# Recognition of a DUF1508 domain-containing protein by a minibinder

The target is a DUF1508 domain-containing protein.

Target sequence: MNGSEAMAAKKWIYEVKYTDGEEYAYTAPDGKPKSKKLPTVRVEAENRLNAVVAAARKWGVGWTGVARGVECEIIGPAKKKGDENE

Starting binder sequence: SEEEERLIDELIRVLKRIKNPRQSAAIDRIYDRVVEENAEESSEVTLRALLRRVERYLDAAEAAEQ

The predicted pose of the binder on its target:
């Protein structure tokens, strides 16, 4: 039996929800204060931190700022090869 | 796993030490580097490495502010 069989990194589908208000307040690159709604998203990730980072990328915000205001829930294992539709 | 969750909770607590956008950007780069360097490792190993490096960075940044 092959005891060093490579295991693909186990991934989960996370639902990431911004919970620190209706809009996320941030400072734009030009120094002006801005805010935007952060809709609940689903991302594929190996752990909760990676999920937060992926969600921040979808939202177009910095993950270190938003991480304190989100909650994540695993809603299932990541999809396998049979799911080709987006 | 419970250990991954503990490490992530600790990291988020440590992020409260960030004082300015420059530190946020540096930690973002640390995240990318650690994840890339540990692509073949488990999540737990990667998270431990990340927490250590972020703490190190913040310790150094705070010392420089003294």
């Amino acid at each position: 039996m092959n005891g060093s069989e490579a295991m693909a990194a186990k991934k989960w589908i996370y639902e990431v929800k911004y919970t620190d208000g209706e809009e996320y307040a941030y400072t734009a690159p030009d120094g002006k204060p801005k805010s935007k709604k952060l809709p609940t998203v689903r991302v594929e990730a190996e752990n909760r931190l990676n999920a937060v980072v992926a969600a921040a990328r979808k939202w177009g915000v910095g993950w270190t700022g938003v991480a304190r205001g989100v909650e994540c829930e695993i809603i299932g294992p990541a999809k396998k090869k049979g799911d080709e539709n987006e | 796993s419970e250990e991954e969750e503990r490490l992530i909770d600790e990291l988020i607590r440590v992020l409260k030490r960030i004082k300015n956008p420059r530190q946020s950007a540096a930690i973002d780069r640390i995240y990318d580097r650690v994840v890339e360097e540990n692509a073949e490792e488990s999540s737990e190993v990667t998270l431990r490495a990340l927490l250590r490096r972020v703490e190190r960075y913040l310790d150094a940044a705070e010392a420089a502010e003294q």

All structures here are predicted, and every statement about binding rests on a computed assessment of their interfaces, not on a measurement.

## Side chains facing the target's T64 and L49

The first design replaces L with I at position 15, in binder helix 1, and predicted affinity is about the same as for the starting binder, which serves as the reference. Both side chains rest against the target's W63 and T64, so this spot seems to accept either branching pattern in a hydrophobic residue of this size. The reference keeps L15.

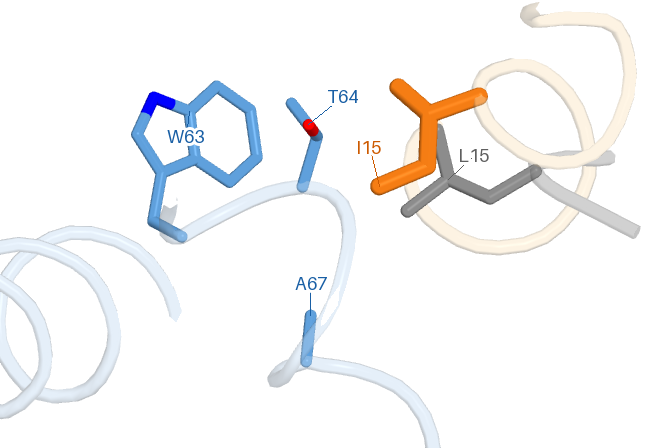
L to I at position 15, with the old side chain in gray, the new one in orange and target residues W63, T64 and A67 in blue. The close-ups each come from a single predicted structure, whose polar contacts are dashed; the discussion ignores those that don't recur across predictions.

With L to S at position 47, in helix 3, predicted affinity again holds steady. The leucine lies against the target's L49, whereas the small serine only grazes target N47. Nearby, binder S43 loses its hydrogen bond to N47, binder E4 gains packing and a hydrogen bond there, and binder E5 gains a backbone hydrogen bond with target R48. These gains may offset the losses. The replacement is not carried forward.

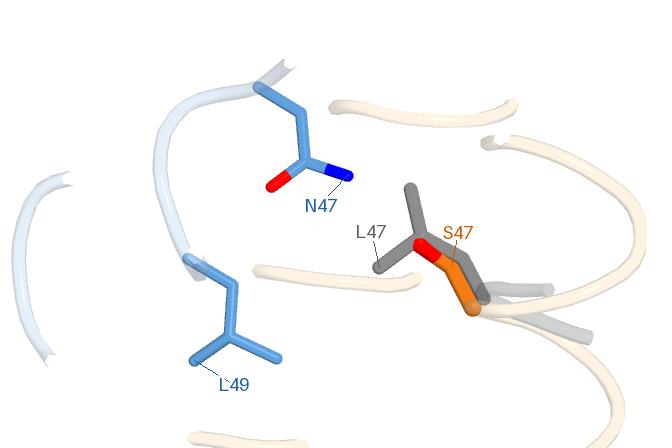
L to S at position 47, beside target residues N47 and L49.

Changing S to A at position 24, in helix 2, leaves predicted affinity essentially unchanged. The serine forms a hydrogen bond with the target's T64, while alanine has no hydroxyl and hardly reaches that residue. The bond apparently contributes little, perhaps because water can satisfy the same groups. S24 stays in the reference.

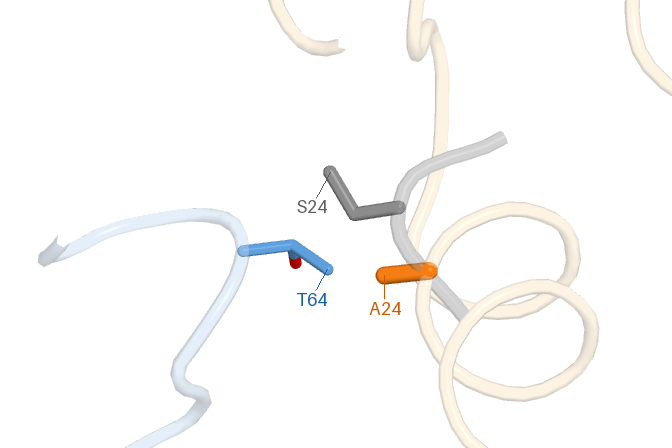
S to A at position 24, beside target residue T64.

The next design carries Y to F at position 31, also in helix 2, and predicted affinity falls sharply. In the reference, the tyrosine ring sits against the target's L49, V53 and W63, and the residue hydrogen bonds to target N50. The phenylalanine design cannot be placed on the target with confidence. Since only the hydroxyl is removed, the bond to N50 is probably important, and the reference keeps its tyrosine.

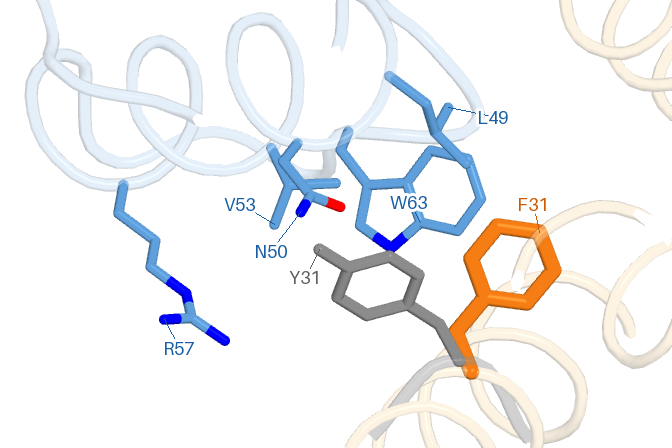
Y to F at position 31, laid onto the reference pose, with target residues L49, N50, V53, R57 and W63.

For I to T at position 18, in the loop after helix 1, predicted affinity falls. Isoleucine leans on the target's T64, but the smaller, more polar threonine gives up that contact and only brushes target R68. Nonpolar cover for T64 seems useful even when it comes from a loop, and I18 is retained.

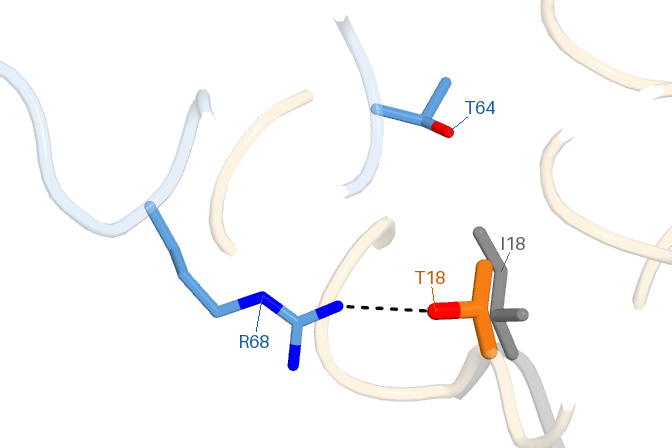
I to T at position 18, near target residues T64 and R68.

A design with Y to T at position 31 shows a large fall in predicted affinity. No reliable model of the complex emerges, so the new contacts are unknown. Threonine has a hydroxyl, but it is probably too short to reach the target's N50 or to cover L49, V53 and W63 as the ring does. The reference is unchanged.

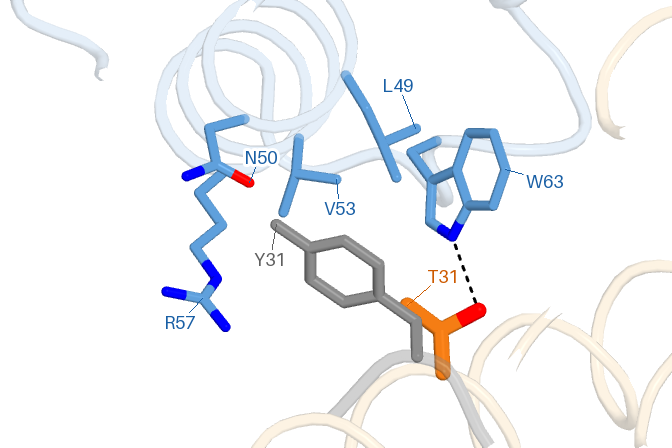
Y to T at position 31, with target residues L49, N50, V53, R57 and W63.

When the replacement is L to S at position 15, predicted affinity falls steeply. The leucine meets the target's W63 and T64, while the serine design has no dependable bound arrangement. Given that isoleucine is tolerated here, the likely requirement is hydrophobic bulk, which may support the binder's own fold as well as the interface. L15 remains.

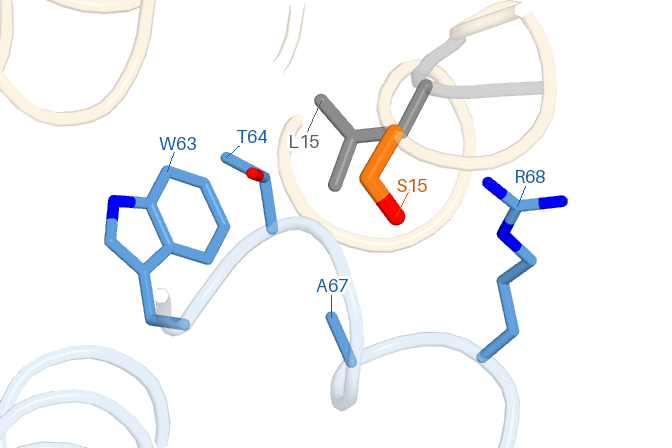
L to S at position 15, with target residues W63, T64, A67 and R68.

Changing I to L at position 8, in helix 1, makes predicted affinity fall a long way. The isoleucine fits against the target's N47, R48 and L49, and with leucine the binder's placement becomes uncertain. The two residues are isomers, which suggests that this site depends on shape, specifically a branch close to the backbone. The reference keeps I8.

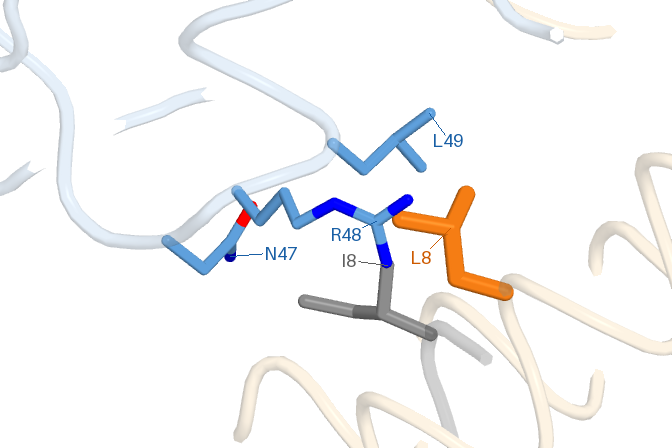
I to L at position 8, beside target residues N47, R48 and L49.

The next design combines I to R at position 12, K to E at position 16 and Y to W at position 31, and predicted affinity falls sharply. In helix 1 of the reference, I12 rests on the target's R68 and K16 just skims it. The new complex is too uncertain to read. Arginine could repel R68, and tryptophan could fail to reproduce the tyrosine's bond to target N50, but the effects cannot be separated. None of the replacements is kept.

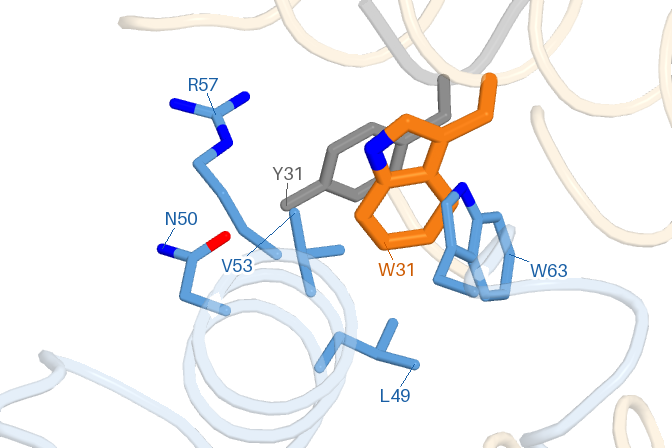
Y to W at position 31, with target residues L49, N50, V53, R57 and W63.

## Helix 2 and the target's G62 to T64 segment

With D to E at position 28, in helix 2, predicted affinity rises. Aspartate makes a hydrogen bond to the target's W63. Glutamate, longer by a methylene group, lies along target G62, W63 and T64, hydrogen bonds to the backbone of W63 and T64, and also bonds to the T64 side chain. Binder S24 loses its own bond to T64.

The target passes from a loop into a helix here, and the free backbone NH groups at the start of a helix are good partners for a carboxylate. The extra reach plausibly lets glutamate use them. This design becomes the reference.

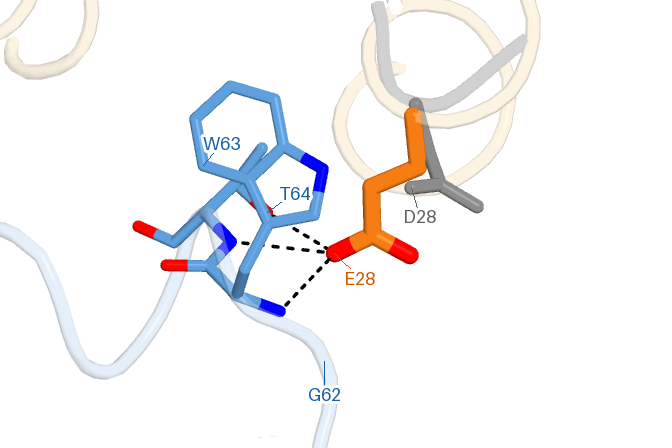
D to E at position 28, beside target residues G62, W63 and T64.

On that background, S to H at position 24 brings a further rise in predicted affinity. The serine now makes only glancing contact with the target's T64, whereas histidine both presses against it and forms a hydrogen bond. As alanine makes little difference in the earlier background, the benefit probably comes from the ring's added surface together with its polar contact. The new reference carries H24 and E28.

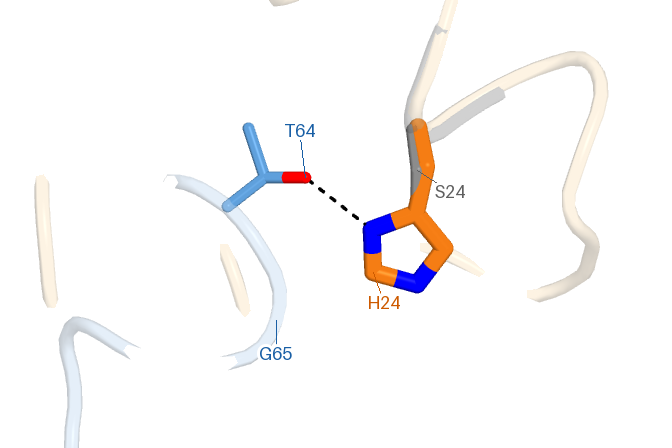
S to H at position 24, beside target residues T64 and G65.

## Helix 1 and the target's arginines

Changing E to W at position 5, near the start of helix 1, causes predicted affinity to fall. Glutamate forms a salt bridge with the target's R48, and tryptophan lies against the same residue without pairing its charge. Aromatic rings can be good partners for arginine, but here that contact appears to be worth less than the ion pair. E5 is kept.

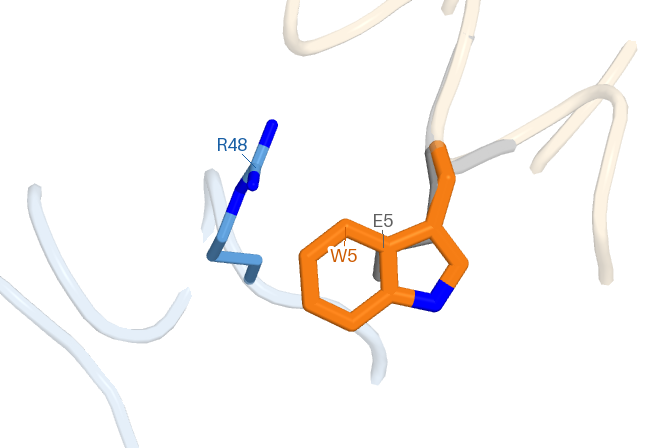
E to W at position 5, beside target residue R48.

For a design with I to Q at position 12, I to T at position 27 and S to N at position 43, predicted affinity falls. Binder residue 12 trades its packing against target R68 for a hydrogen bond to target R48. In helix 2, residue 27 still meets the target's T64 but no longer W63, and in helix 3, residue 43 hydrogen bonds to target N47 as before.

Binder L15 and K16 also lose their packing against target T64 and R68, respectively. Looser packing overall is a reasonable explanation, although no single replacement can be blamed. The reference stands.

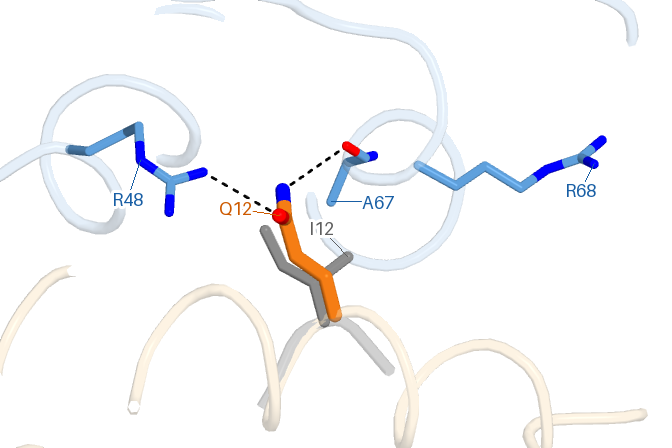
I to Q at position 12, with target residues R48, A67 and R68.

The replacement of E with L at position 5 also lowers predicted affinity. The salt bridge to the target's R48 disappears, and leucine finds no lasting contact in its place. Together with the tryptophan result, this points to negative charge as the useful property, and E5 again stays.

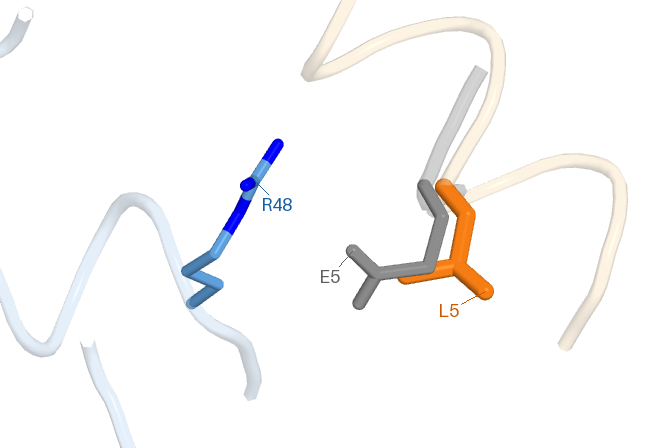
E to L at position 5, beside target residue R48.

## Helices 1 and 2 across the binding face

The next design joins I to F at position 12, K to G at position 16 and E to R at position 28, and predicted affinity rises. Where binder I12 rests on target R68, F12 spreads over the target's L49, V52 and A67 and makes a backbone hydrogen bond with R68. Binder G16 retains little of the lysine's contact with R68.

Binder R28 still lies along target G62, W63 and T64 and hydrogen bonds to T64, but it lacks the glutamate's bonds to the backbone. Binder I27 also loses touch with W63. The phenylalanine's reach into a hydrophobic patch is a plausible source of the gain, though this design does not isolate it. All three replacements enter the reference.

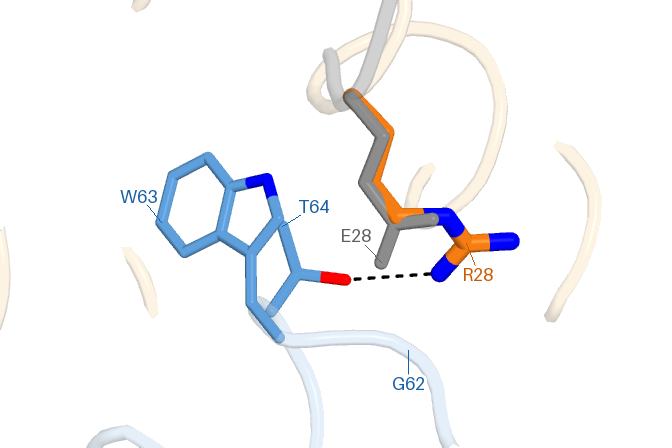
E to R at position 28, beside target residues G62, W63 and T64.

With H to F at position 24, R to W at position 28 and Y to W at position 31, predicted affinity falls heavily. In the reference, binder H24 and R28 hydrogen bond to the target's T64, and Y31 to its N50. The new design gives no trustworthy complex. Lost polar contacts and crowding by large rings may both contribute, and since every other design lacking Y31 also fares much worse, that replacement alone might suffice. None is adopted.

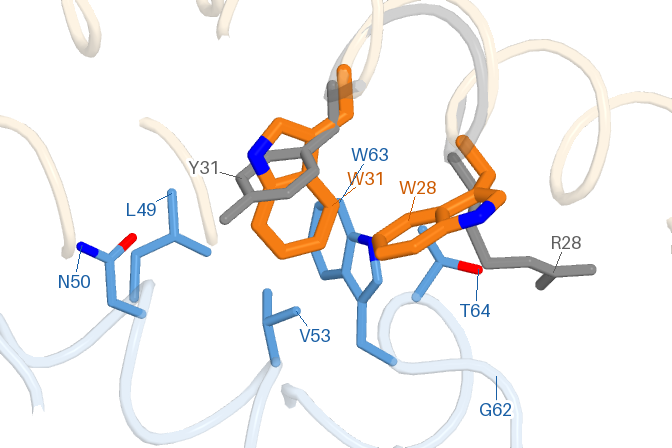
Y to W at position 31 and R to W at position 28, laid onto the reference pose, with target residues L49, N50, V53, G62, W63 and T64.

Combining R to E at position 28, R to E at position 33 and E to A at position 36 leaves predicted affinity about level. Binder E28 regains the hydrogen bonds to the backbone of target W63 and T64, and binder I27 meets W63 again. Positions 33 and 36, further along helix 2, have no persistent target contact before or after. Glutamate and arginine thus seem to serve similarly at position 28, which suggests that the earlier gain owes more to position 12 or 16. The reference does not change.

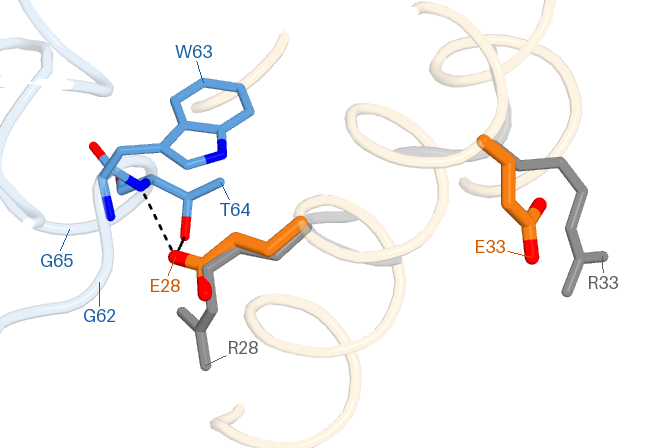
R to E at positions 28 and 33, with target residues G62, W63, T64 and G65.

## The interface as a whole

The best design overall carries I to F at position 12, K to G at position 16, S to H at position 24 and D to R at position 28. Its predicted affinity is far above that of the starting binder, and its interface is modelled with confidence.

Final binder sequence: SEEEERLIDELFRVLGRIKNPRQHAAIRRIYDRVVEENAEESSEVTLRALLRRVERYLDAAEAAEQ

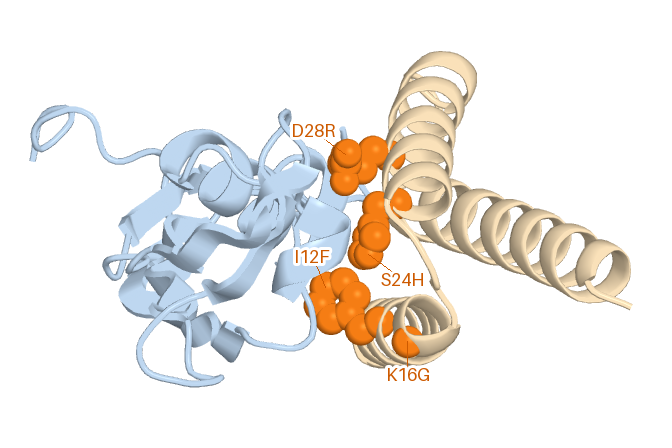
The whole final complex, with the target in pale blue, the binder in pale orange and the side chains that differ from the start as orange spheres.

The predictions favor a binder that covers the target's hydrophobic surface around L49, V52, V53 and W63 with closely fitted side chains. That means tyrosine at binder position 31, where it also bonds to target N50, and isoleucine at position 8. Phenylalanine at position 12 appears to suit the same surface, although it is tested only alongside other replacements.

Around the target's T64, the predictions favor leucine or isoleucine at binder position 15, isoleucine at 18, histidine at 24 and a long, hydrogen-bonding side chain of either charge at 28. Target R48 is best met by acidic residues, with binder E5 supported by direct comparison and D9 by its modelled salt bridge. Binder positions 33, 36 and 47 appear more permissive.

The changes to avoid, by these predictions, are removing the hydroxyl or ring of binder Y31, shifting the branch at position 8, putting small polar residues at 15 or 18, and exchanging the charge at position 5 for hydrophobic bulk.